Interviewer: The target is methylmalonyl-CoA epimerase from Desulfosporosinus, possibly just one domain of it: MDLQLKLDHLGIAVKNLDEAISVYLGLGLSCSQVETIPEQKVRTATLPLGDTNLELLEPMEDDSPVGKFLASRGGGIHHLALQVANIEEKLLELENSGLRLIDKIPRNGLGGSRVAFIHPQSTFNTLIELVQRRGQV

The starting minibinder is: QKEFNHPASQAIYAIMFVMFEEAKDELKEMIKNGEISSKEAEKKLKKLLEDFSKYMPKKGIKELEAMYEEFLKQ

Predicted starting complex, target first:
């Protein structure tokens, strides 16, 4: 049911991935994967936390997208993702409530997921992602 | 298009769109305040469009181009 919103993941921009991983390991988290996305010059680390993941984002270059984000915002939360049961219904509901959407039509995501973004103007400068996972019960 | 389906990539595209829009709005305010000429602002925003286009698929680039064209209309 769409009343069962839950946090899917939290993206956190960091200046140094290895240092950030060490801090979170010291807090008691684990690191399940480190990846590079060459197209956007970013390294990522996935840190499972209960039913949620933290996703750390390190720019490989200062003028890359995440590098520009860090320069502008100083670091911290890049985005948060909320898992929804029916993304089209949620998007219509939010738009009817007066929220500004970046995406009115979902995008295809990894693993058959579907994603859409709420414009931060409506959410106090927080980029919120909606994600519908395939095959999730 | 797997490189554009990664959760991080999708969020990075979304924030680039927002950052470009913020830059556009800031430049409009600076023109209004006399801090920059329209020609200088257009050049700055065009350069940002070129910089961001390096990291976006064609569809995302067209979205930024539409905002740039809107800016030219003032």
């Amino acid at each position: 049911m769409d009343l069962q919103l839950k946090l899917d993941h939290l993206g956190i921009a960091v200046k140094n991935l290895d240092e950030a991983i060490s801090v979170y390991l010291g807090l008691g988290l684990s690191c399940s994967q480190v990846e590079t996305i060459p197209e956007q010059k970013v390294r990522t680390a996935t840190l499972p936390l209960g039913d949620t993941n933290l996703e750390l984002l390190e720019p490989m270059e200062d003028d890359s997208p995440v590098g520009k984000f860090l320069a502008s915002r100083g670091g911290g939360i890049h985005h948060l993702a909320l898992q929804v049961a029916n993304i089209e219904e949620k998007l219509l509901e939010l738009e009817n409530s007066g929220l500004r959407l970046i995406d009115k039509i979902p995008r295809n995501g990894l693993g058959g997921s579907r994603v859409a973004f709420i414009h931060p103007q409506s959410t106090f400068n927080t980029l919120i992602e909606l994600v519908q996972r395939r095959g999730q019960v | 298009q797997k490189e554009f389906n990664h959760p991080a990539s999708q969020a990075i595209y979304a924030i680039m769109f927002v950052m470009f829009e913020e830059a556009k709005d800031e430049l409009k305010e600076m023109i209004k305040n006399g801090e920059i000429s329209s020609k200088e602002a257009e050049k700055k925003l065009k350069k940002l469009l070129e910089d961001f286009s390096k990291y976006m698929p064609k569809k995302g680039i067209k979205e930024l181009e539409a905002m740039y064209e809107e800016f030219l209309k003032q």

Designer: Every structure and outcome here comes from a model's prediction, and none from an experiment.

Interviewer: What does Glu3→Asn + Gln10→His do to the binder?

Designer: It is predicted to bind better and becomes the working design. Glu3, in the opening loop, sits near the target's Glu39, and Asn removes that like-charge pairing. In the first helix, His10 keeps glutamine's contacts with the target's Arg107, Asn108, Val115 and Phe117, while also resting against Arg107. Either mutation could be responsible.

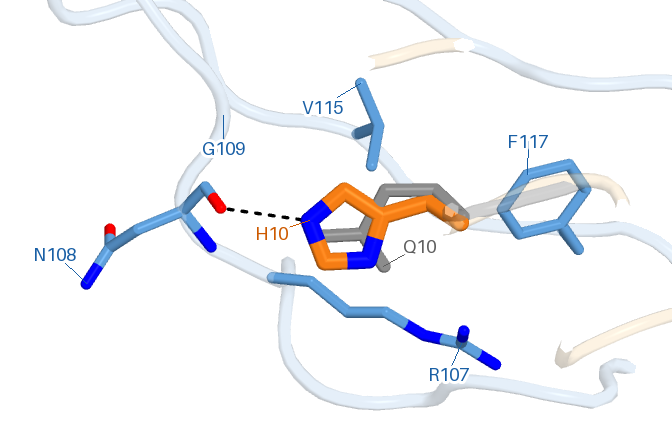
Gln10→His beside Arg107, Val115 and Phe117, with the old side chain gray, the new one orange and target residues blue. Each close-up shows one of several predicted models, with close polar atoms joined by dashes; some don't hold up in repeat predictions, and the text doesn't count them.

Interviewer: And Asn5→Leu + Pro7→Glu?

Designer: Predicted binding is reduced, so neither stays. Both original residues touch the target's Leu110. Leu5, in the loop, shifts toward the target's Ile37 and Thr44. Glu7, early in the first helix, forms a salt bridge with the target's Arg133 but lies near its Asp8 and Glu129, where repulsion may outweigh that gain.

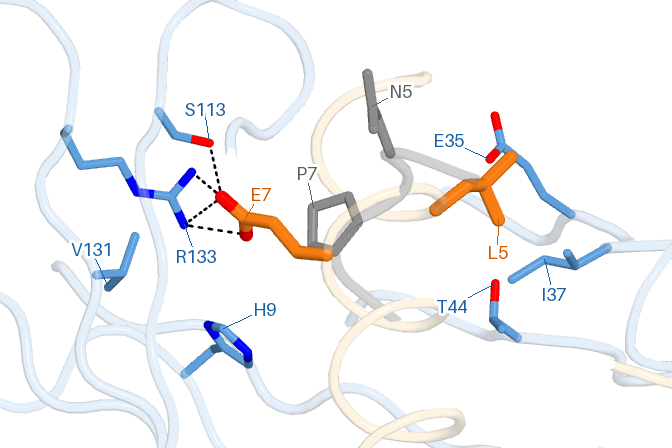
Pro7→Glu and Asn5→Leu, with the target's Ile37, Thr44, Ser113 and Arg133.

Interviewer: How about Ile12→Thr + Tyr55→Glu?

Designer: The calculation disfavors the pair. Ile12 lies against the target's Gln40, Val42, Pro65 and Val66, and the smaller, polar Thr loses both valines. In the second helix, Glu55 pairs with the target's Lys41 but gives up tyrosine's contacts with Gln40 and Ser64. The new polar bonds apparently don't repay the lost packing.

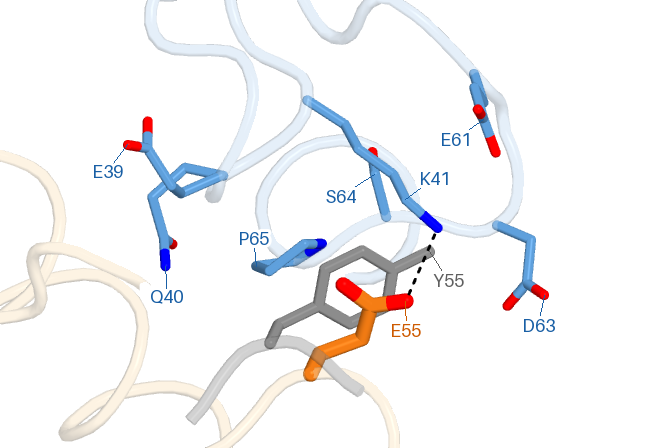
Tyr55→Glu near the target's Gln40, Lys41, Ser64 and Pro65.

Interviewer: What comes of Ala8→Lys + Tyr13→Thr + Ala14→Leu?

Designer: That design is far less likely to bind, by the model, which cannot place it reliably. In the working design's first helix, Ala8 grazes the target's Ile37 and Leu57, Tyr13 hydrogen-bonds to its Gln40, and Ala14 sits against its Phe117 and Leu127. Enlarging the alanines may crowd the interface, but there are no trustworthy new contacts to check.

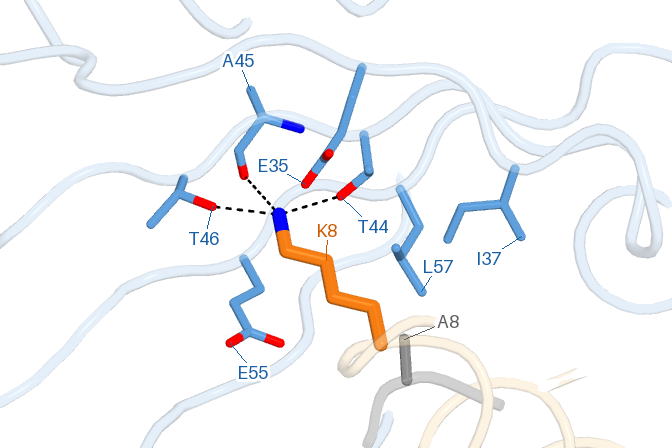
Ala8→Lys among the target's Ile37, Thr44, Glu55 and Leu57.

Interviewer: Take Asn5→Leu + Ala8→Thr + His10→Met.

Designer: Predicted binding is essentially unchanged, and the working design stands. Leu5 keeps the backbone bond to the target's Leu110, and Thr8 gains a hydrogen bond to its Glu55. Met10 loses histidine's hydrogen bonds but still covers the target's Arg107, Val115 and Phe117. Gains and losses may cancel.

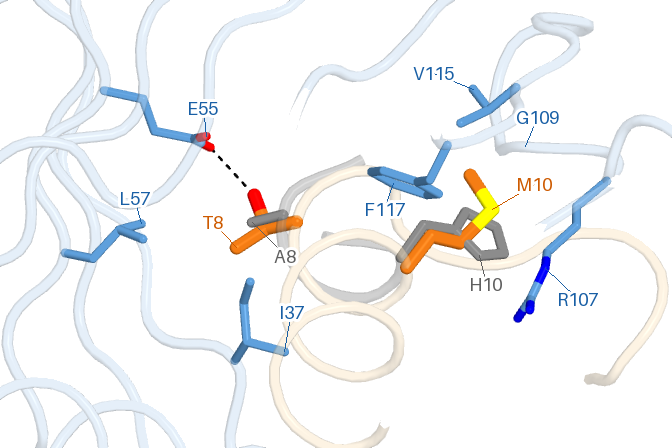
His10→Met and Ala8→Thr, with the target's Glu55, Arg107, Val115 and Phe117.

Interviewer: What about Asn3→Glu + Tyr13→Ala?

Designer: This step is predicted to be neutral and isn't kept. Glu3 makes no lasting contact this time. Ala13 loses tyrosine's hold on the target's Gln40, though the binder's Phe4 and Ser9 pick up contacts there. Tyr13 looks dispensable, and the neutral return of Glu3 cautions against crediting its removal earlier.

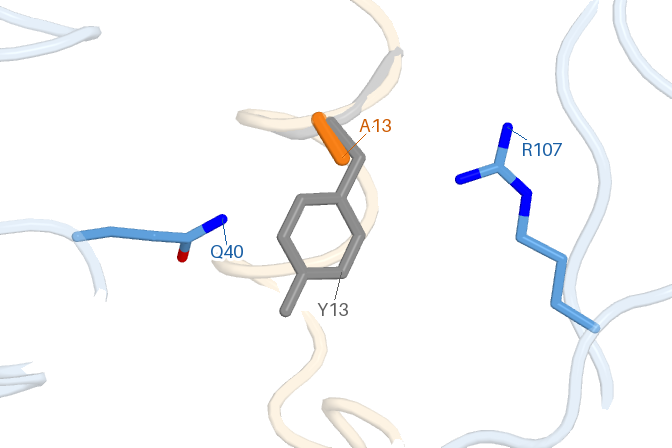
Tyr13→Ala beside the target's Gln40 and Arg107.

Interviewer: And Ala11→Leu + Glu22→Leu?

Designer: They are strongly disfavored by the calculation, which finds no dependable binding arrangement. In the first helix, Ala11 nestles against the target's His79 and Phe117, while Glu22 forms a salt bridge with its Arg73. Leucine may be too big for the first site and cannot pair charges at the second.

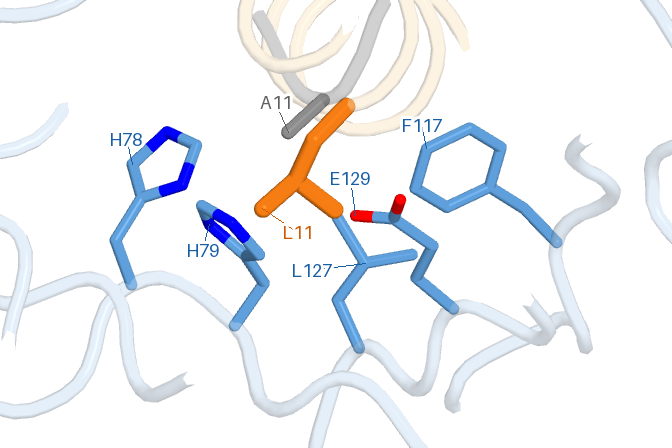
Ala11→Leu laid onto the earlier design's pose, near the target's His79, Phe117 and Glu129.

Interviewer: How does Phe4→Tyr + Ser9→Gly + Ala11→Tyr fare?

Designer: It is predicted to bind far worse, again without a credible placement. Phe4, in the loop, only brushes the target's Gln40, while Ser9, in the first helix, hydrogen-bonds to it. Glycine removes that hydroxyl and tends to loosen helices. I suspect the large ring at position 11, though nothing isolates it.

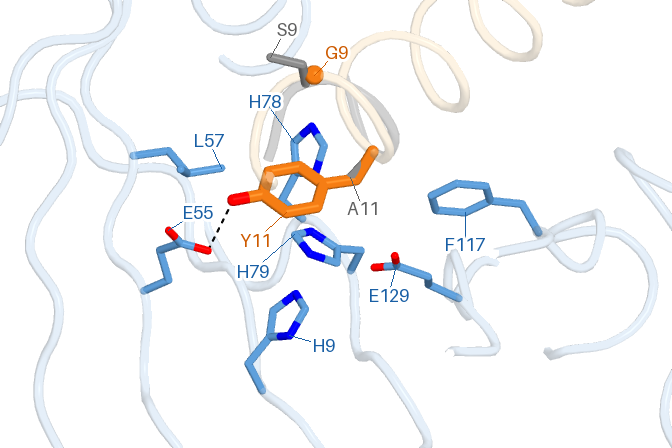
Ala11→Tyr and Ser9→Gly, with the target's His78, His79 and Phe117.

Interviewer: What happens with Ile15→Met + Phe17→Leu?

Designer: Predicted binding improves, and this becomes the working design. Both sit midway along the first helix. Met15 meets the same target residues as isoleucine, Phe69, His78 and Leu127, and position 17 still just skims the target's Ile102. The binder's Tyr13 moves from Gln40 to Arg107. Flexible methionine may fit more comfortably, but the contacts don't clearly explain the gain.

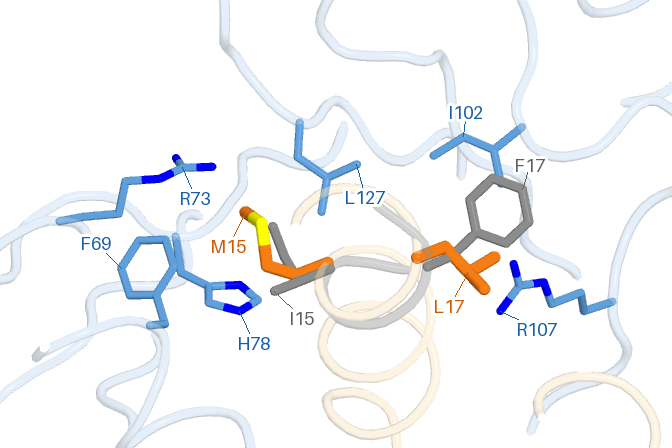
Ile15→Met and Phe17→Leu, with the target's Phe69, His78, Ile102 and Leu127.

Interviewer: And Asn5→Ser + Ala11→Arg + Tyr55→Met?

Designer: The combination is predicted to be highly deleterious. Ser5 makes a backbone bond to the target's Leu110, and Met55 loses tyrosine's contact with its Gln40. Arg11 looks well connected, reaching the target's His9 and His79 and forming salt bridges with its Glu55 and Glu129. Yet burying a large charged group can cost more than such bonds return, which may apply here.

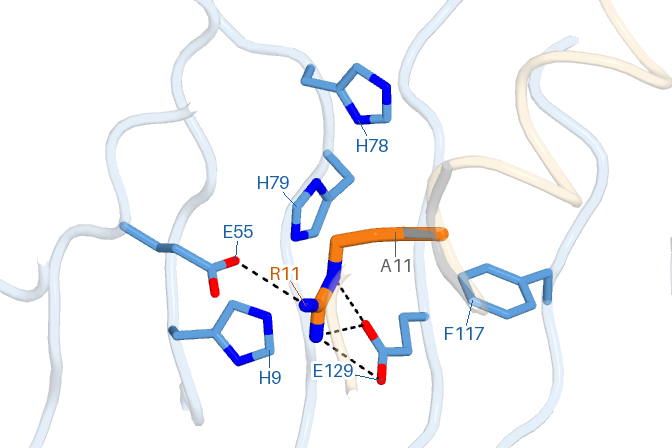
Ala11→Arg among the target's His9, Glu55, His79 and Glu129.

Interviewer: What does Asn5→Ala + Ala14→Tyr give?

Designer: A design that is less likely to bind, by the model. Position 5 remains marginal. Tyr14 gains hydrogen bonds to the target's Asp103 and Arg107 but loses alanine's contact with Leu127, and the binder's His10 and Tyr13 stop leaning on Arg107. The ring seems to displace its neighbors.

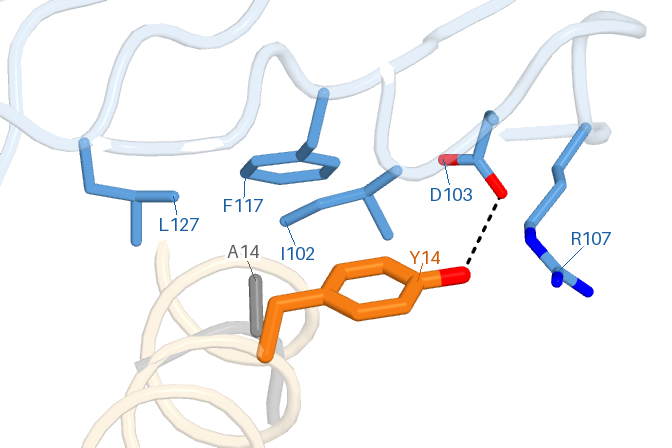
Ala14→Tyr near the target's Ile102, Asp103, Arg107 and Phe117.

Interviewer: How about Ile12→Leu + Met19→Ser?

Designer: Predicted binding drops. Leu12 retains all of isoleucine's partners and adds the target's His78. Further along the first helix, Ser19 no longer reaches the target's Lys68 and Phe69, which methionine covers. That lost nonpolar contact is the likelier cause.

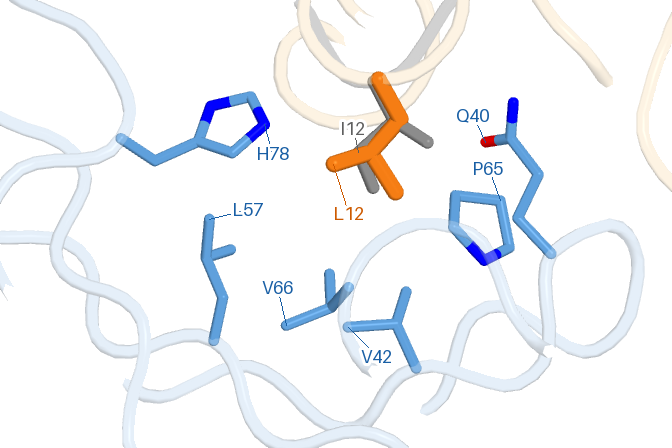
Ile12→Leu among the target's Val42, Pro65, Val66 and His78.

Interviewer: And Asn3→Asp + Ser9→Gly + Leu17→Tyr?

Designer: These are disfavored by the calculation. Asp3 and Tyr17 stay at the fringe, near the target's Glu39 and Arg100 respectively. Gly9 keeps a backbone bond to the target's Gln40 but loses the side-chain one. That loss, or a floppier helix, could explain it.

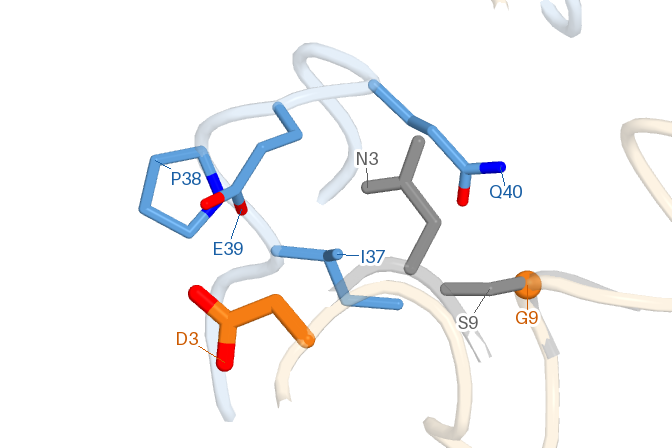
Ser9→Gly and Asn3→Asp near the target's Glu39 and Gln40.

Interviewer: What about Ala8→Ile + Ala11→Val?

Designer: Predicted binding holds about level, so the alanines stay. Ile8 now makes firm contact with the target's Ile37, Thr44 and Leu57, and Val11 keeps alanine's partners, the target's His79 and Phe117. Position 11 apparently has room for modest growth.

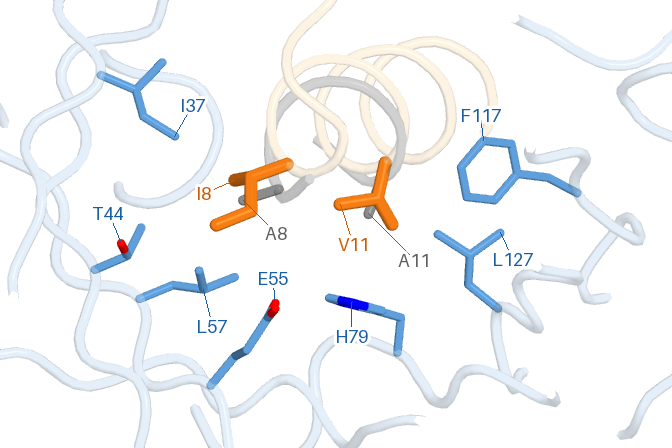
Ala11→Val and Ala8→Ile, with the target's Ile37, Leu57, His79 and Phe117.

Interviewer: Take Lys28→Leu + Asp51→Ile + Tyr55→His.

Designer: The calculation favors this step, making it the working design. Position 28, in the first helix, stays off the target. In the second helix, Ile51 trades aspartate's salt bridge with the target's Lys68 for contact with its Asp63. His55 loses the target's Ser64 but adds contact with Lys41 and hydrogen bonds to Glu39's backbone and Gln40. A compact polar ring may suit that polar edge, though the credit can't be divided.

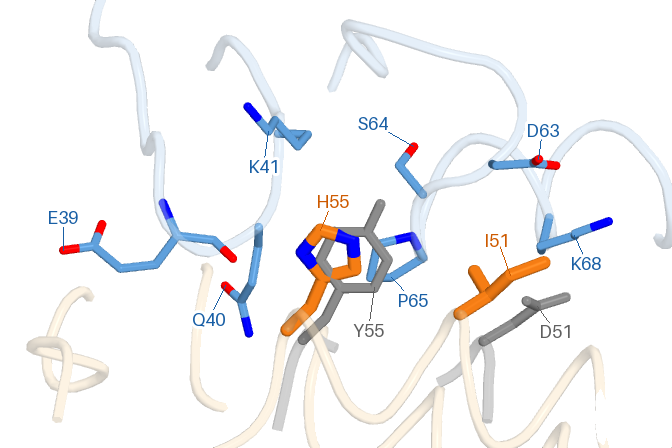
Tyr55→His and Asp51→Ile, with the target's Glu39, Gln40, Asp63 and Lys68.

Interviewer: And His10→Tyr + Ala11→Gly?

Designer: The pair is predicted to bind worse. Tyr10 keeps the target's Val115 and Phe117 but swaps Arg107 and Asn108 for Gly109 and Leu110. Gly11 lacks the methyl group that rests on the target's His79 and Phe117, so it may underfill the site.

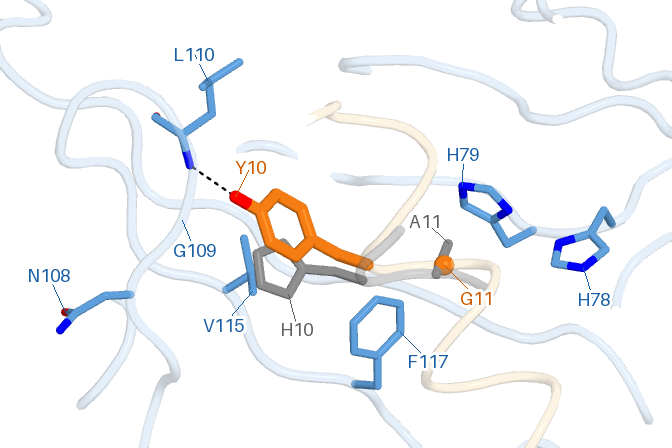
His10→Tyr and Ala11→Gly, with the target's His79, Leu110, Val115 and Phe117.

Interviewer: What comes of Lys39→Glu + Lys54→Glu?

Designer: They are predicted to be neutral and aren't adopted. Both lie in the binder's second helix. Position 39 has no stable contact and position 54 only grazes the target's Glu39, before and after, so the reversed charges probably have little to act on.

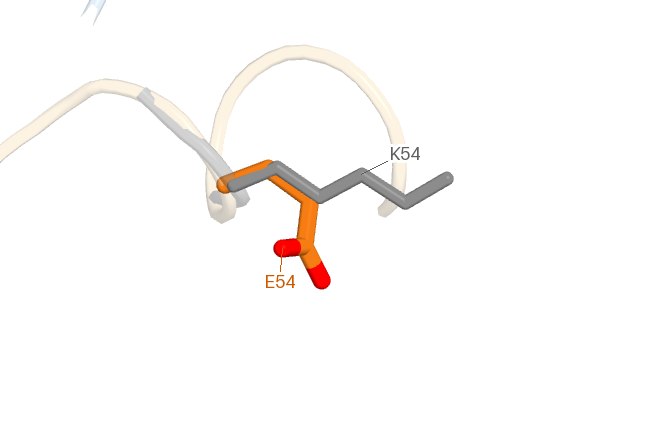
Lys54→Glu, with no target residue close enough to be drawn.

Interviewer: How about Ala8→Leu + Met19→Leu + Lys43→Glu?

Designer: Predicted binding is about the same, and the working design stays. Leu8 settles against the target's Ile37, Thr44, Glu55 and Leu57, which alanine hardly reaches. Leu19 preserves methionine's contacts with the target's Lys68 and Phe69, and position 43, in the second helix, remains off the interface. Again, filling the space at position 8 brings no evident benefit.

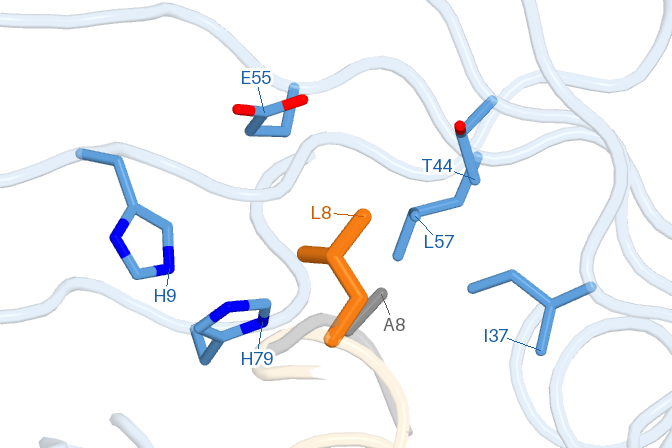
Ala8→Leu among the target's Ile37, Thr44, Glu55 and Leu57.

Interviewer: Which design comes out best overall?

Designer: The one carrying Glu3→Asn + Gln10→His + Ile15→Met + Phe17→Leu + Lys28→Leu + Asp51→Ile + Tyr55→His. It has a confidently modelled interface and is predicted to bind far better than the start: QKNFNHPASHAIYAMMLVMFEEAKDELLEMIKNGEISSKEAEKKLKKLLEIFSKHMPKKGIKELEAMYEEFLKQ

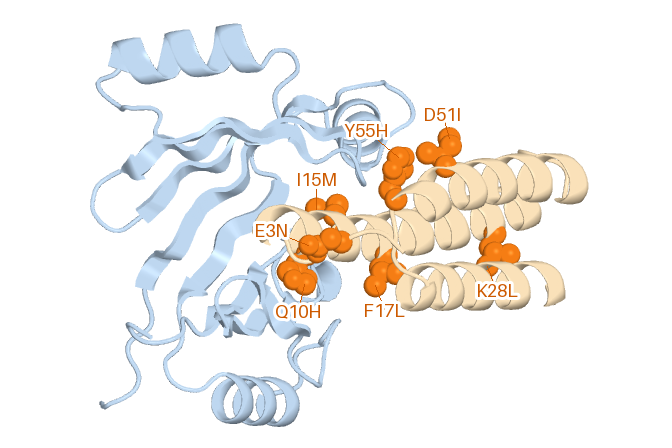
The final complex, with the target pale blue, the binder pale orange and side chains that differ from the start as orange spheres.

Interviewer: So what does this target want from a binder?

Designer: The predictions favor a closely fitted first helix, although the mutations come in groups, so each preference is an inference. Small side chains suit the binder's positions 11 and 14, against the target's His79, Phe117 and Leu127: Ala at both, with Val tolerated at 11. Larger nonpolar ones suit the target's Val42, Pro65, Val66 and Phe69: Ile at 12, Met at 15, and Met or Leu at 19.

Around that core, the favored design has the binder's His10 at the target's Arg107, and Ser9 and His55 at its Gln40. The binder's Glu21 and Glu22 form salt bridges with the target's Arg100 and Arg73, though neither is tested alone.

The predictions argue against bulk at 11 or 14, glycine at 9 or 11, small polar residues at 12 or 19, and an acid at 7. Extra contacts alone are no reason to keep a mutation, since they can appear even as predicted binding falls.